# Exploring a minibinder interface on a Bacteroides DUF4852 protein

The surface covered by this binder, on a DUF4852 domain-containing protein from Bacteroides, combined loops rich in serine, asparagine and tyrosine, strands carrying both charges, and a helical patch of arginines. The binder, an 89-residue miniprotein, faced it with its first and third helices.

Target sequence: MKQRLYILTIFLFSAIVLVHAQESCNSYDGQTFKTGDVLRLGQHYISSNDYTCIKEGFTNEYGRKQYQDLKDDGLAFSTVTVKGIIPENADIFYSKEPLLLVQSEKVSDKELYIHINRAIERGEIISSMLEKPLIENSVELTPELMFACCVRVNKLPVDDNVILNYIAALDKTMGQECQSDKFKFEKIKAEYKSKLEKSMEKFDFSKTYYIQVNNSRDDYDFTKKGYPLSYNPLENGTVKNFIPSNGFNFLVGNSSFARFLPLDADKAEKYELRNKGAEKRSYTSPNVHTIIYLTLMDKRMEIPKDKYSMVNVEKVYRHTIIGADVKGLEVYDHPSFKYNLIGSNLTK

Starting binder: SLLVDFFVRLKSKLSKFKDKVKGNPKNLKKFFKFVPKLFKFVFKRIKEVAKEIKDSDDPEKEWANAFVELEFEVDDLKDDEYLEMQRNQ

Here is the predicted structure of the unmutated complex.
């Protein structure tokens, strides 16, 4: 009876203390968290073997509570439930921002504490705001897919030269070896011909494809209300060799769409402040990481004669042009092309 | 002390980073070039913090907050270096 009353009293006191603490916690991505909410863990920060923004509590040999980085022992993509909010400047944490107290079923014996904004920035907590692609079910436009599309659209014969270039698109080293060693080429030719023909047959022009482009932004344009972007491999709708070793060229009517990110001034200011660090501890970087969404045209295209000097048309044989339309743009502040979305735009 | 605890954690973080990259001799060389740059940054940042809180009403709290933020900045510099190593493979 005395032990049951003591346990109940401790539980009631703990519950009362938690109820009087902060009710909710906002994160920089626009989420609000409260007790009972569920979060999903991502992978640990790239350079670490432990989570850097998720701490586990423990009692040391002297009976004092301490914390350390949570070991990533198969925890990625598991869920945790918010149990409370640790106020800013709490003694053992000393964070200027509140932390989330959470519980995991996978490590249910551990007290877990999350620096939520840092965890979202680093991908240690998955955000539905940051992980959601602009165009769902899009497919990366690989050299293999681009090659198959080009051969199909231009109705190129699948001869030895085309097969050699296809091998090179899949594996540059093997392509070079097959060009210098005819016996090696003959051994694998039938296999790669079959792969190419299947890829051509099943190529889906109704799908949206994407490419990833390391880029640079100019200063914010207050008149146009957005960021000009310095690099566009689809520049000016001219023929552009997107895969240099294969001689493929885009012809894109709306290529200028990928040169500008519309973004409200308030959102731009928030991004730049975060990029510099709130305490002015980092440089403002013009480096951005863009995803360009495309659809490909099931139609042979001709290079306009006034563009011939910009492309080695005779070497490319005019039959390697791929028509495309830009469908969307995403711009990230992180080289993963996944974290710290600055903004996005869709053409329709 | 807060300073000693910070450097113990920093040393641990660097040891783990070294272990992650030591299998590639070129990256290990880059790691050893990175370490002095990191300590130069840390000492510069500590010096700046000392100036910022010189006349503070609660310097102990300001130092505690600063070391938490400095630890996150160290993580960022480490990650930037690791990503650069990966791009150059």
């Amino acid at each position: 009876m005395k032990q049951r009353l003591y346990i109940l009293t401790i539980f009631l006191f703990s519950a009362i203390v938690l109820v009087h603490a902060q009710e909710s916690c906002n994160s920089y991505d626009g989420q609000t968290f409260k007790t009972g909410d569920v979060l999903r863990l991502g992978q640990h920060y790239i350079s670490s073997n432990d989570y850097t923004c998720i701490k586990e509590g423990f009692t040391n040999e002297y009976g004092r509570k301490q914390y350390q980085d949570l070991k990533d022992d198969g925890l990625a993509f598991s869920t945790v439930t918010v149990k409370g909010i640790i106020p800013e400047n709490a003694d053992i944490f000393y964070s200027k921002e509140p932390l989330l107290l959470v519980q995991s079923e996978k490590v249910s014996d551990k007290e877990l504490y999350i620096h939520i904004n840092r965890a979202i920035e680093r991908g240690e907590i998955i955000s539905s705001m940051l992980e959601k692609p602009l165009i769902e079910n899009s497919v990366e436009l690989t050299p293999e897919l681009m090659f198959a599309c080009c051969v199909r659209v231009n109705k190129l014969p699948v001869d030895d030269n085309v097969i050699l270039n296809y091998i090179a698109a899949l594996d540059k080293t093997m392509g070079q070896e097959c060009q210098s060693d005819k016996f090696k080429f003959e051994k694998i030719k039938a296999e790669y011909k079959s792969k190419l023909e299947k890829s051509m047959e099943k190529f889906d022009f109704s799908k949206t494809y994407y490419i990833q482009v390391n880029n640079s932004r100019d200063d914010y344009d207050f008149t146009k209300k957005g960021y000009p972007l310095s690099y566009n491999p689809l520049e000016n709708g001219t023929v552009k060799n997107f895969i240099p070793s294969n001689g493929f060229n885009f012809l894109v009517g709306n290529s200028s769409f990928a040169r500008f990110l519309p973004l409200d001034a308030d959102k731009a200011e928030k991004y730049e402040l975060r990029n510099k660090g709130a305490e002015k501890r980092s440089y403002t970087s013009p480096n951005v990481h863009t995803i360009i969404y495309l659809t490909l045209m099931d139609k042979r295209m001709e290079i306009p004669k006034d563009k011939y000097s910009m492309v080695n048309v005779e070497k490319v044989y005019r039959h390697t042009i791929i028509g495309a339309d830009v469908k969307g743009l995403e711009v990230y502040d992180h080289p993963s092309f996944k974290y710290n979305l600055i903004g996005s735009n869709l053409t329709k | 002390s807060l300073l000693v605890d910070f450097f113990v954690r920093l040393k641990s973080k660097l040891s783990k980073f070294k272990d992650k990259v030591k299998g590639n001799p070129k990256n290990l060389k880059k790691f050893f070039k990175f370490v002095p740059k990191l300590f130069k940054f840390v000492f510069k940042r500590i010096k700046e913090v000392a100036k910022e809180i010189k006349d503070s009403d609660d310097p102990e709290k300001e130092w505690a907050n600063a070391f938490v933020e400095l630890e996150f900045e160290v993580d960022d510099l480490k990650d930037d270096e690791y990503l650069e190593m990966q791009r150059n493979q």

Every structure and outcome here was computed by a prediction model, and none was measured in an assay. Each mutant was compared with the template, meaning the best design up to that point. Substitutions always refer to the binder.

## 1. K16R/N65Y

Binder K16, in helix 1, formed a salt bridge with target D50. Binder N65, in helix 3, hydrogen-bonded to the target's N89 and Y94 backbone and lay against its K96. In the K16R/N65Y mutant, predicted recognition of the target was greatly improved, and it became the template.

R16 kept the bridge and rested against target D50, though near the positive target K71. Y65 spread over target N89, Y94, S95 and K96, bonding to the N89 backbone. The binder also shifted, so the gain may have reflected a new overall fit, and neither substitution could be credited alone.

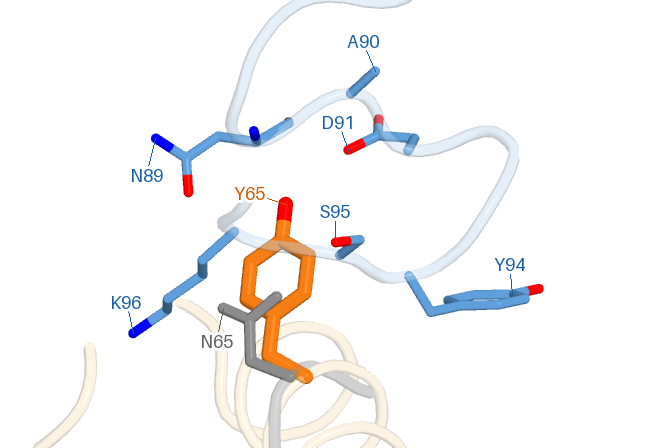
N65Y beside target N89, D91 and Y94–K96, with the old binder laid onto the new pose (old side chain gray, new orange, target residues blue). Throughout, dashed lines are the polar contacts of just the one model drawn; the text counts only contacts that most of the models share.

## 2. A64G/D79R

In helix 3, binder A64 sat against target Y94, while binder D79 touched target Y45 and I46 and hydrogen-bonded to target S47. Under A64G/D79R, the interface was predicted to become stronger, and both substitutions were carried forward.

G64 only grazed target Y94, and R79 stayed against target Y45 and I46 without the hydrogen bonds. The pose moved again, bringing binder R9 onto target Y67. Since both substituted sites lost contacts, this repositioning may have been what helped.

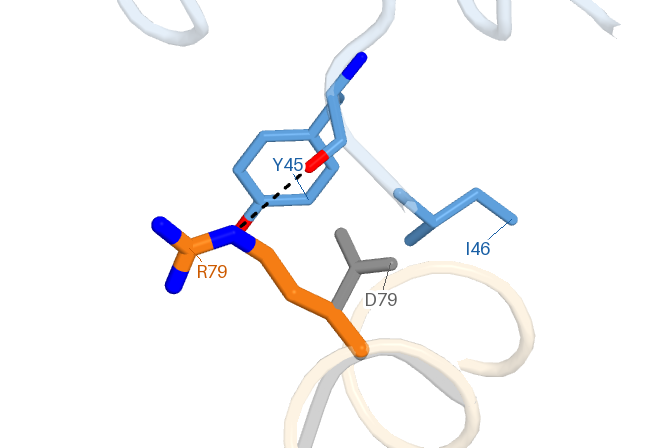
D79R beside target Y45 and I46, with the old binder laid onto the new pose.

## 3. F72L/N88S

Binder F72, in helix 3, nestled among target C53, H115, R118 and R122, whereas binder N88, at that helix's end, had no lasting contact. In the prediction, F72L/N88S appeared to compromise binding, and the template stayed.

L72 retained target R118 and R122 but lost target C53 and H115, and S88 remained unengaged. Leucine probably filled this site less well than a broad aromatic ring, although it was not tested alone.

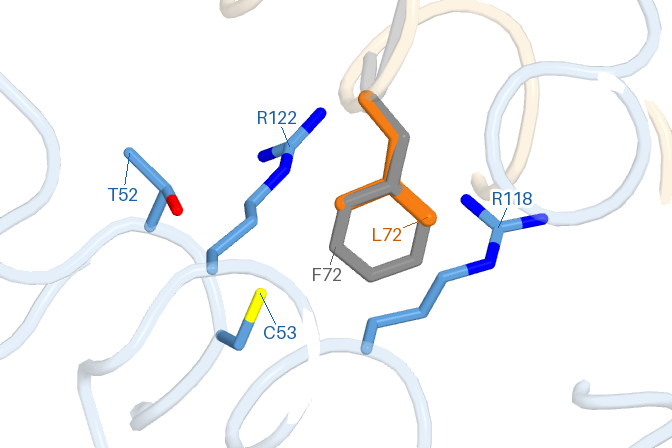
F72L among target T52, C53, R118 and R122, with the old binder laid onto the new pose.

## 4. Y65N

Binder Y65 now hydrogen-bonded to target E88 and covered target Y94, S95 and K96. Restoring the original asparagine increased the binder's predicted affinity, giving a new template.

N65 regained its bonds to the target's N89 and Y94 backbone. Binder E60 also bonded to target Y94, and binder K20 to target N49. A compact amide apparently suited this loop better than a ring. That cast doubt on tyrosine's contribution to mutant 1, though the background had since changed.

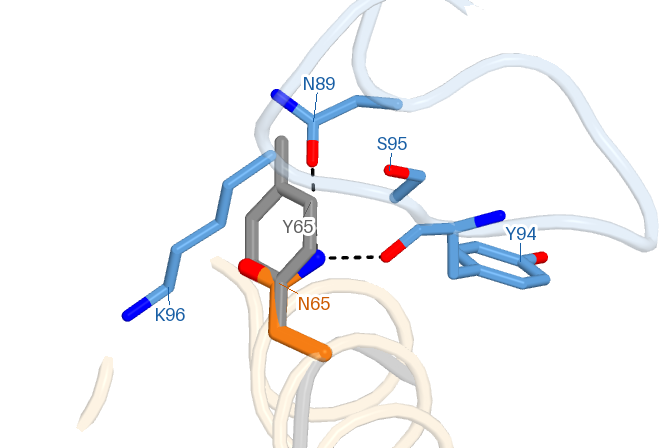
Y65N beside target N89, Y94, S95 and K96, with the old binder laid onto the new pose.

## 5. R16A/E71R

Binder R16 bridged to target D50 and bonded to the backbone of target D69. Binder E71, in helix 3, paired with target K55 while lying near the acidic target D69. From what the model said, R16A/E71R likely diminished binding severely, and it was dropped.

A16 had no stable partner, and R71 placed a positive charge beside target K55. The pose shifted, and binder D5 and R9 lost bonds to target R64, Q66 and Y67. Lost salt bridges and new repulsion were plausible causes, but the substitutions' shares could not be separated.

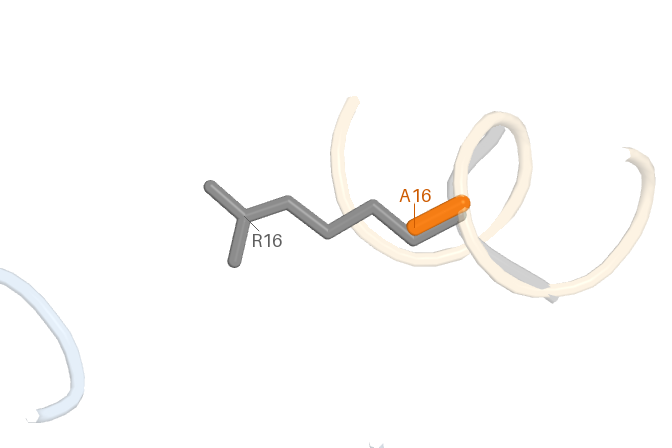
R16A, with the old binder laid onto the new pose and no target residue close enough to draw.

## 6. K61Y/K78R

In helix 3, binder K61 leaned on target N89, and binder K78 brushed target S47 and S48. Following K61Y/K78R, the modelled complex was less stable, so neither was kept.

Y61 bonded to the target's N89 and S95 backbone and touched its Y94, while R78 skimmed target I46. However, binder N65 lost its bond to target N89, and binder R9 left target Y67. The new contacts may have come at the expense of more useful ones.

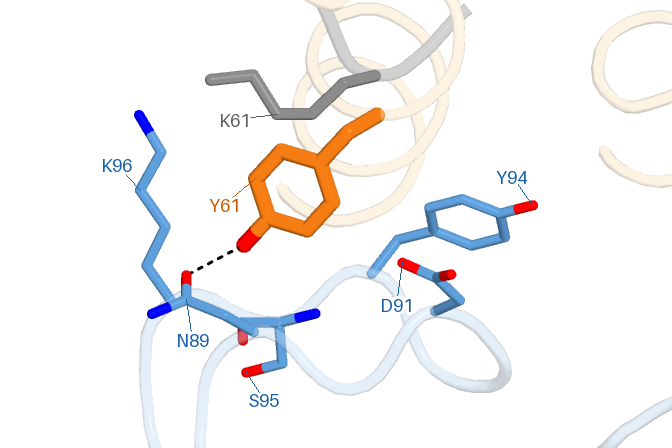
K61Y beside target N89, D91, Y94, S95 and K96.

## 7. R9W

Binder R9, in helix 1, lay against target Y67 and hydrogen-bonded to it. In the R9W mutant, computed recognition was far poorer than in the template, which was retained.

W9 bonded to target D69 instead, and binder K20 lost its hold on target S48 and N49. Arginine's flexible chain and polar tip probably fitted target Y67 in a way that a rigid indole could not, helping to seat helix 1.

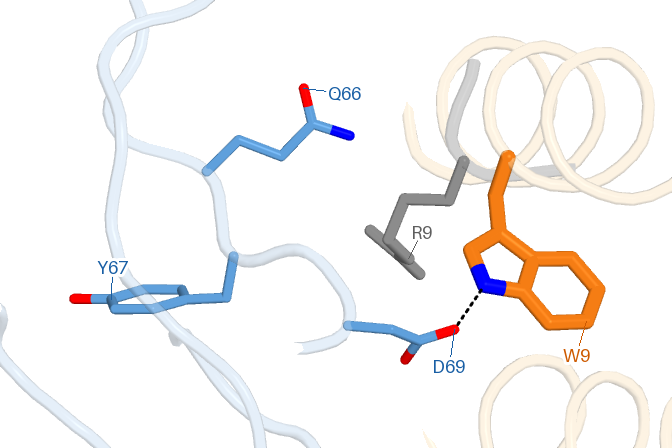
R9W beside target Q66, Y67 and D69.

## 8. E73N

Binder E73, in helix 3, had no consistent target partner. In the prediction, E73N appeared roughly neutral, and it was not adopted.

N73 made only glancing contact with target R281. The position probably lay too far out of the interface for its charge to matter.

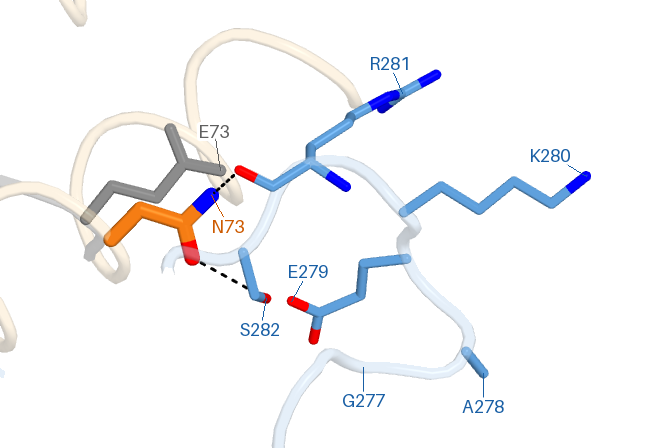
E73N near target G277–S282.

## 9. G64S/E71K

Binder G64 just reached target Y94, and binder E71 held its salt bridge with target K55. The G64S/E71K change sharply decreased predicted affinity and was discarded.

The model could not place this binder reliably, so no new contacts could be read. Charge reversal near target K55, shared with mutant 5, was a reasonable suspect, but serine at binder position 64 might also have contributed.

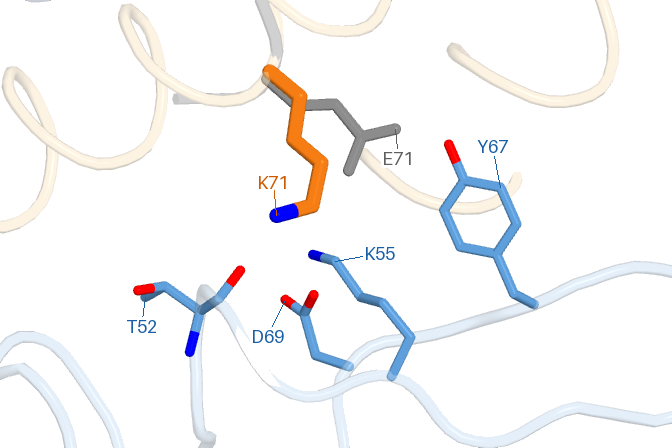
E71K near target T52, K55, Y67 and D69, with the mutant laid onto the template's pose.

## 10. Y82A

Binder Y82, late in helix 3, rested on target S47. Under Y82A, the interface was expected to be neither noticeably stronger nor weaker, and the template stood.

A82 scarcely reached target S47, while binder D80 and L83 picked up target S285 and H289, respectively. Either the ring contributed little or these contacts made up for it.

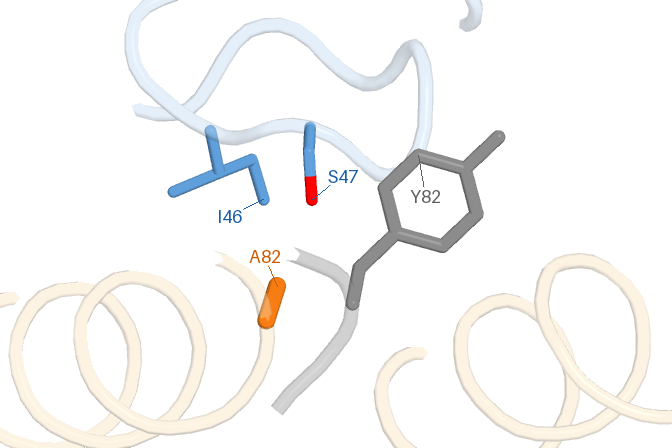
Y82A beside target I46 and S47.

## 11. G64P

Binder G64 lay within helix 3, in faint contact with target Y94. According to the model, G64P likely diminished binding greatly, and glycine was kept.

P64 pressed against target Y94, but binder E60 and N65 lost their hydrogen bonds to that residue. Binder N65 also exchanged its bond to target N89 for one to the target K96 backbone. Proline lacks the amide hydrogen that a helix needs, and it probably distorted this stretch.

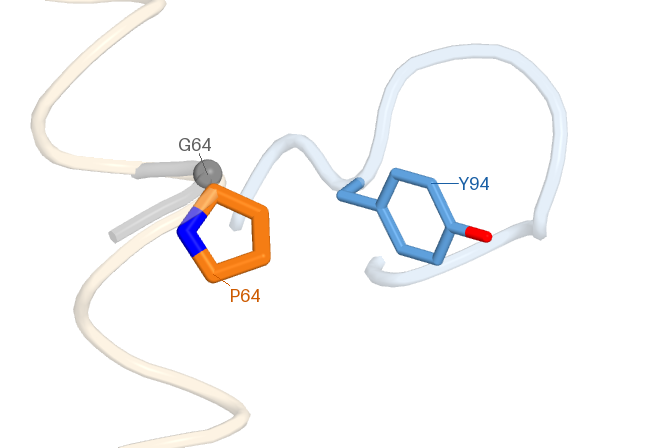
G64P beside target Y94, with the old binder laid onto the new pose.

## 12. E69Y/D75Q

In helix 3, binder E69 formed a salt bridge with target R118. Binder D75 formed another with target R122, touching target T52 and lying near target D69. Following E69Y/D75Q, the predicted complex was much less stable, and the pair was rejected.

Neither new residue held a lasting contact, the pose changed, and binder D5 and R9 lost target R64 and Y67. The acids likely anchored helix 3 on the arginine patch, though their individual importance remained unknown.

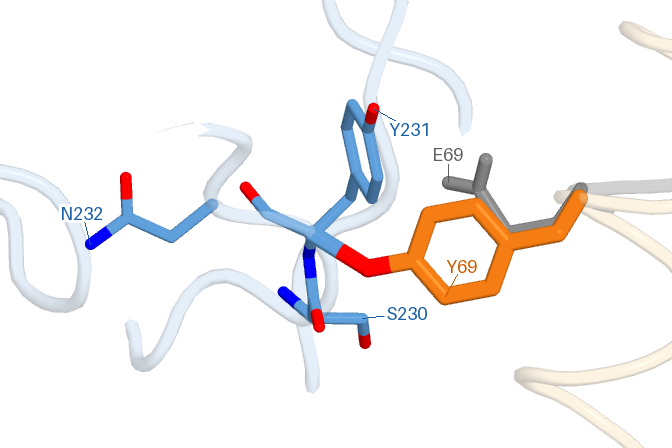
E69Y with target S230, Y231 and N232, the old binder laid onto the new pose.

## 13. R16E/R45W

Binder R16 engaged the target's D50 and D69 backbone, while binder R45, in helix 2, had no regular partner. In the R16E/R45W mutant, predicted recognition was about equal to that of the template, which remained in place.

E16 sat near the like-charged target D50 but hydrogen-bonded to target S48, and W45 met target K280. These contacts may have offset the lost salt bridge, or that bridge may have been dispensable.

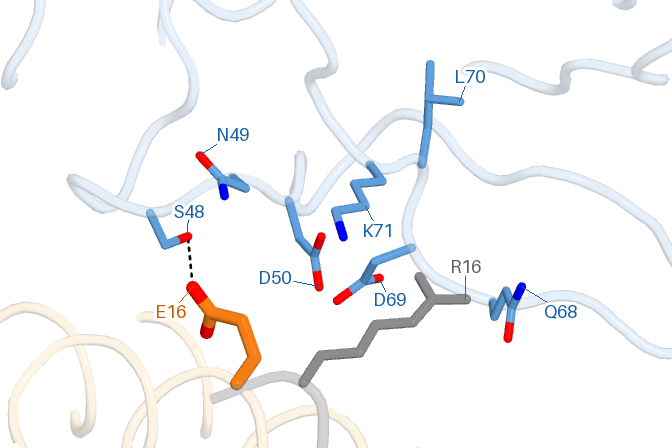
R16E near target S48–D50 and Q68–K71.

## 14. E73Y/Y82L

Binder E73 lacked a stable contact, and binder Y82 lay on target S47. The E73Y/Y82L change left predicted affinity essentially unaltered and was not carried forward.

Y73 found no lasting partner, and L82 lightly brushed target I46, S47 and S48. As in mutants 8 and 10, both positions seemed peripheral.

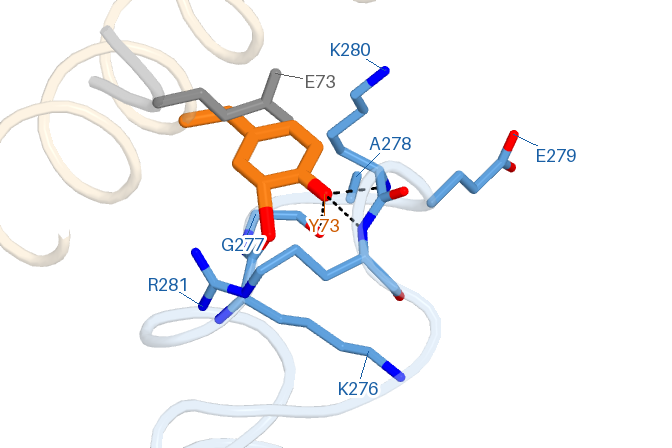
E73Y near target K276–R281.

## The final design and what the target favored

The best design was mutant 4, carrying K16R/A64G/D79R. It was predicted to bind far better than the starting binder, with a confidently modelled interface.

Final binder: SLLVDFFVRLKSKLSRFKDKVKGNPKNLKKFFKFVPKLFKFVFKRIKEVAKEIKDSDDPEKEWGNAFVELEFEVDDLKRDEYLEMQRNQ

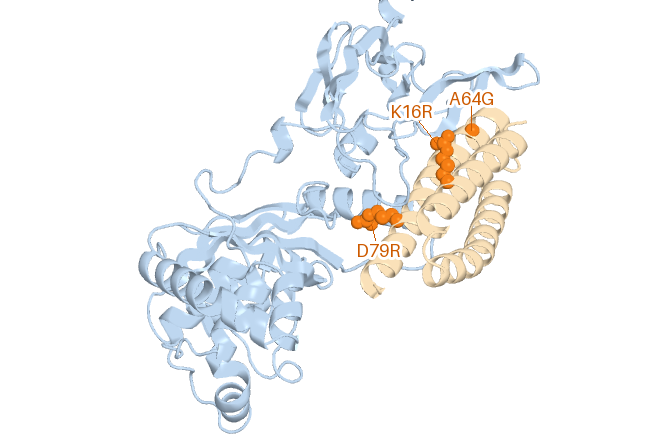
The whole final complex, with the target pale blue, the binder pale orange and side chains that differ from the start as orange spheres.

On binder helix 3, the predictions favored acids facing the target's positive residues: E69 for target R118, E71 for target K55, and D75 and the unvaried D76 for target R122. Among these they favored an aromatic F72, reaching target C53 and H115. That evidence came from paired substitutions, whereas single ones supported a small amide at binder position 65 and arginine over tryptophan at position 9, opposite target Y67.

Binder R16, G64 and R79 accompanied predicted gains, but none was introduced alone, and position 16 tolerated glutamate alongside R45W. Binder positions 73 and 82 accepted varied side chains.

The predictions argued against proline at binder position 64, positive charge at 71, and removing the acids at 69 and 75 together. They also favored preserving the hydrogen bonds to target N89 and Y94 over adding bulky rings at binder positions 61 or 65.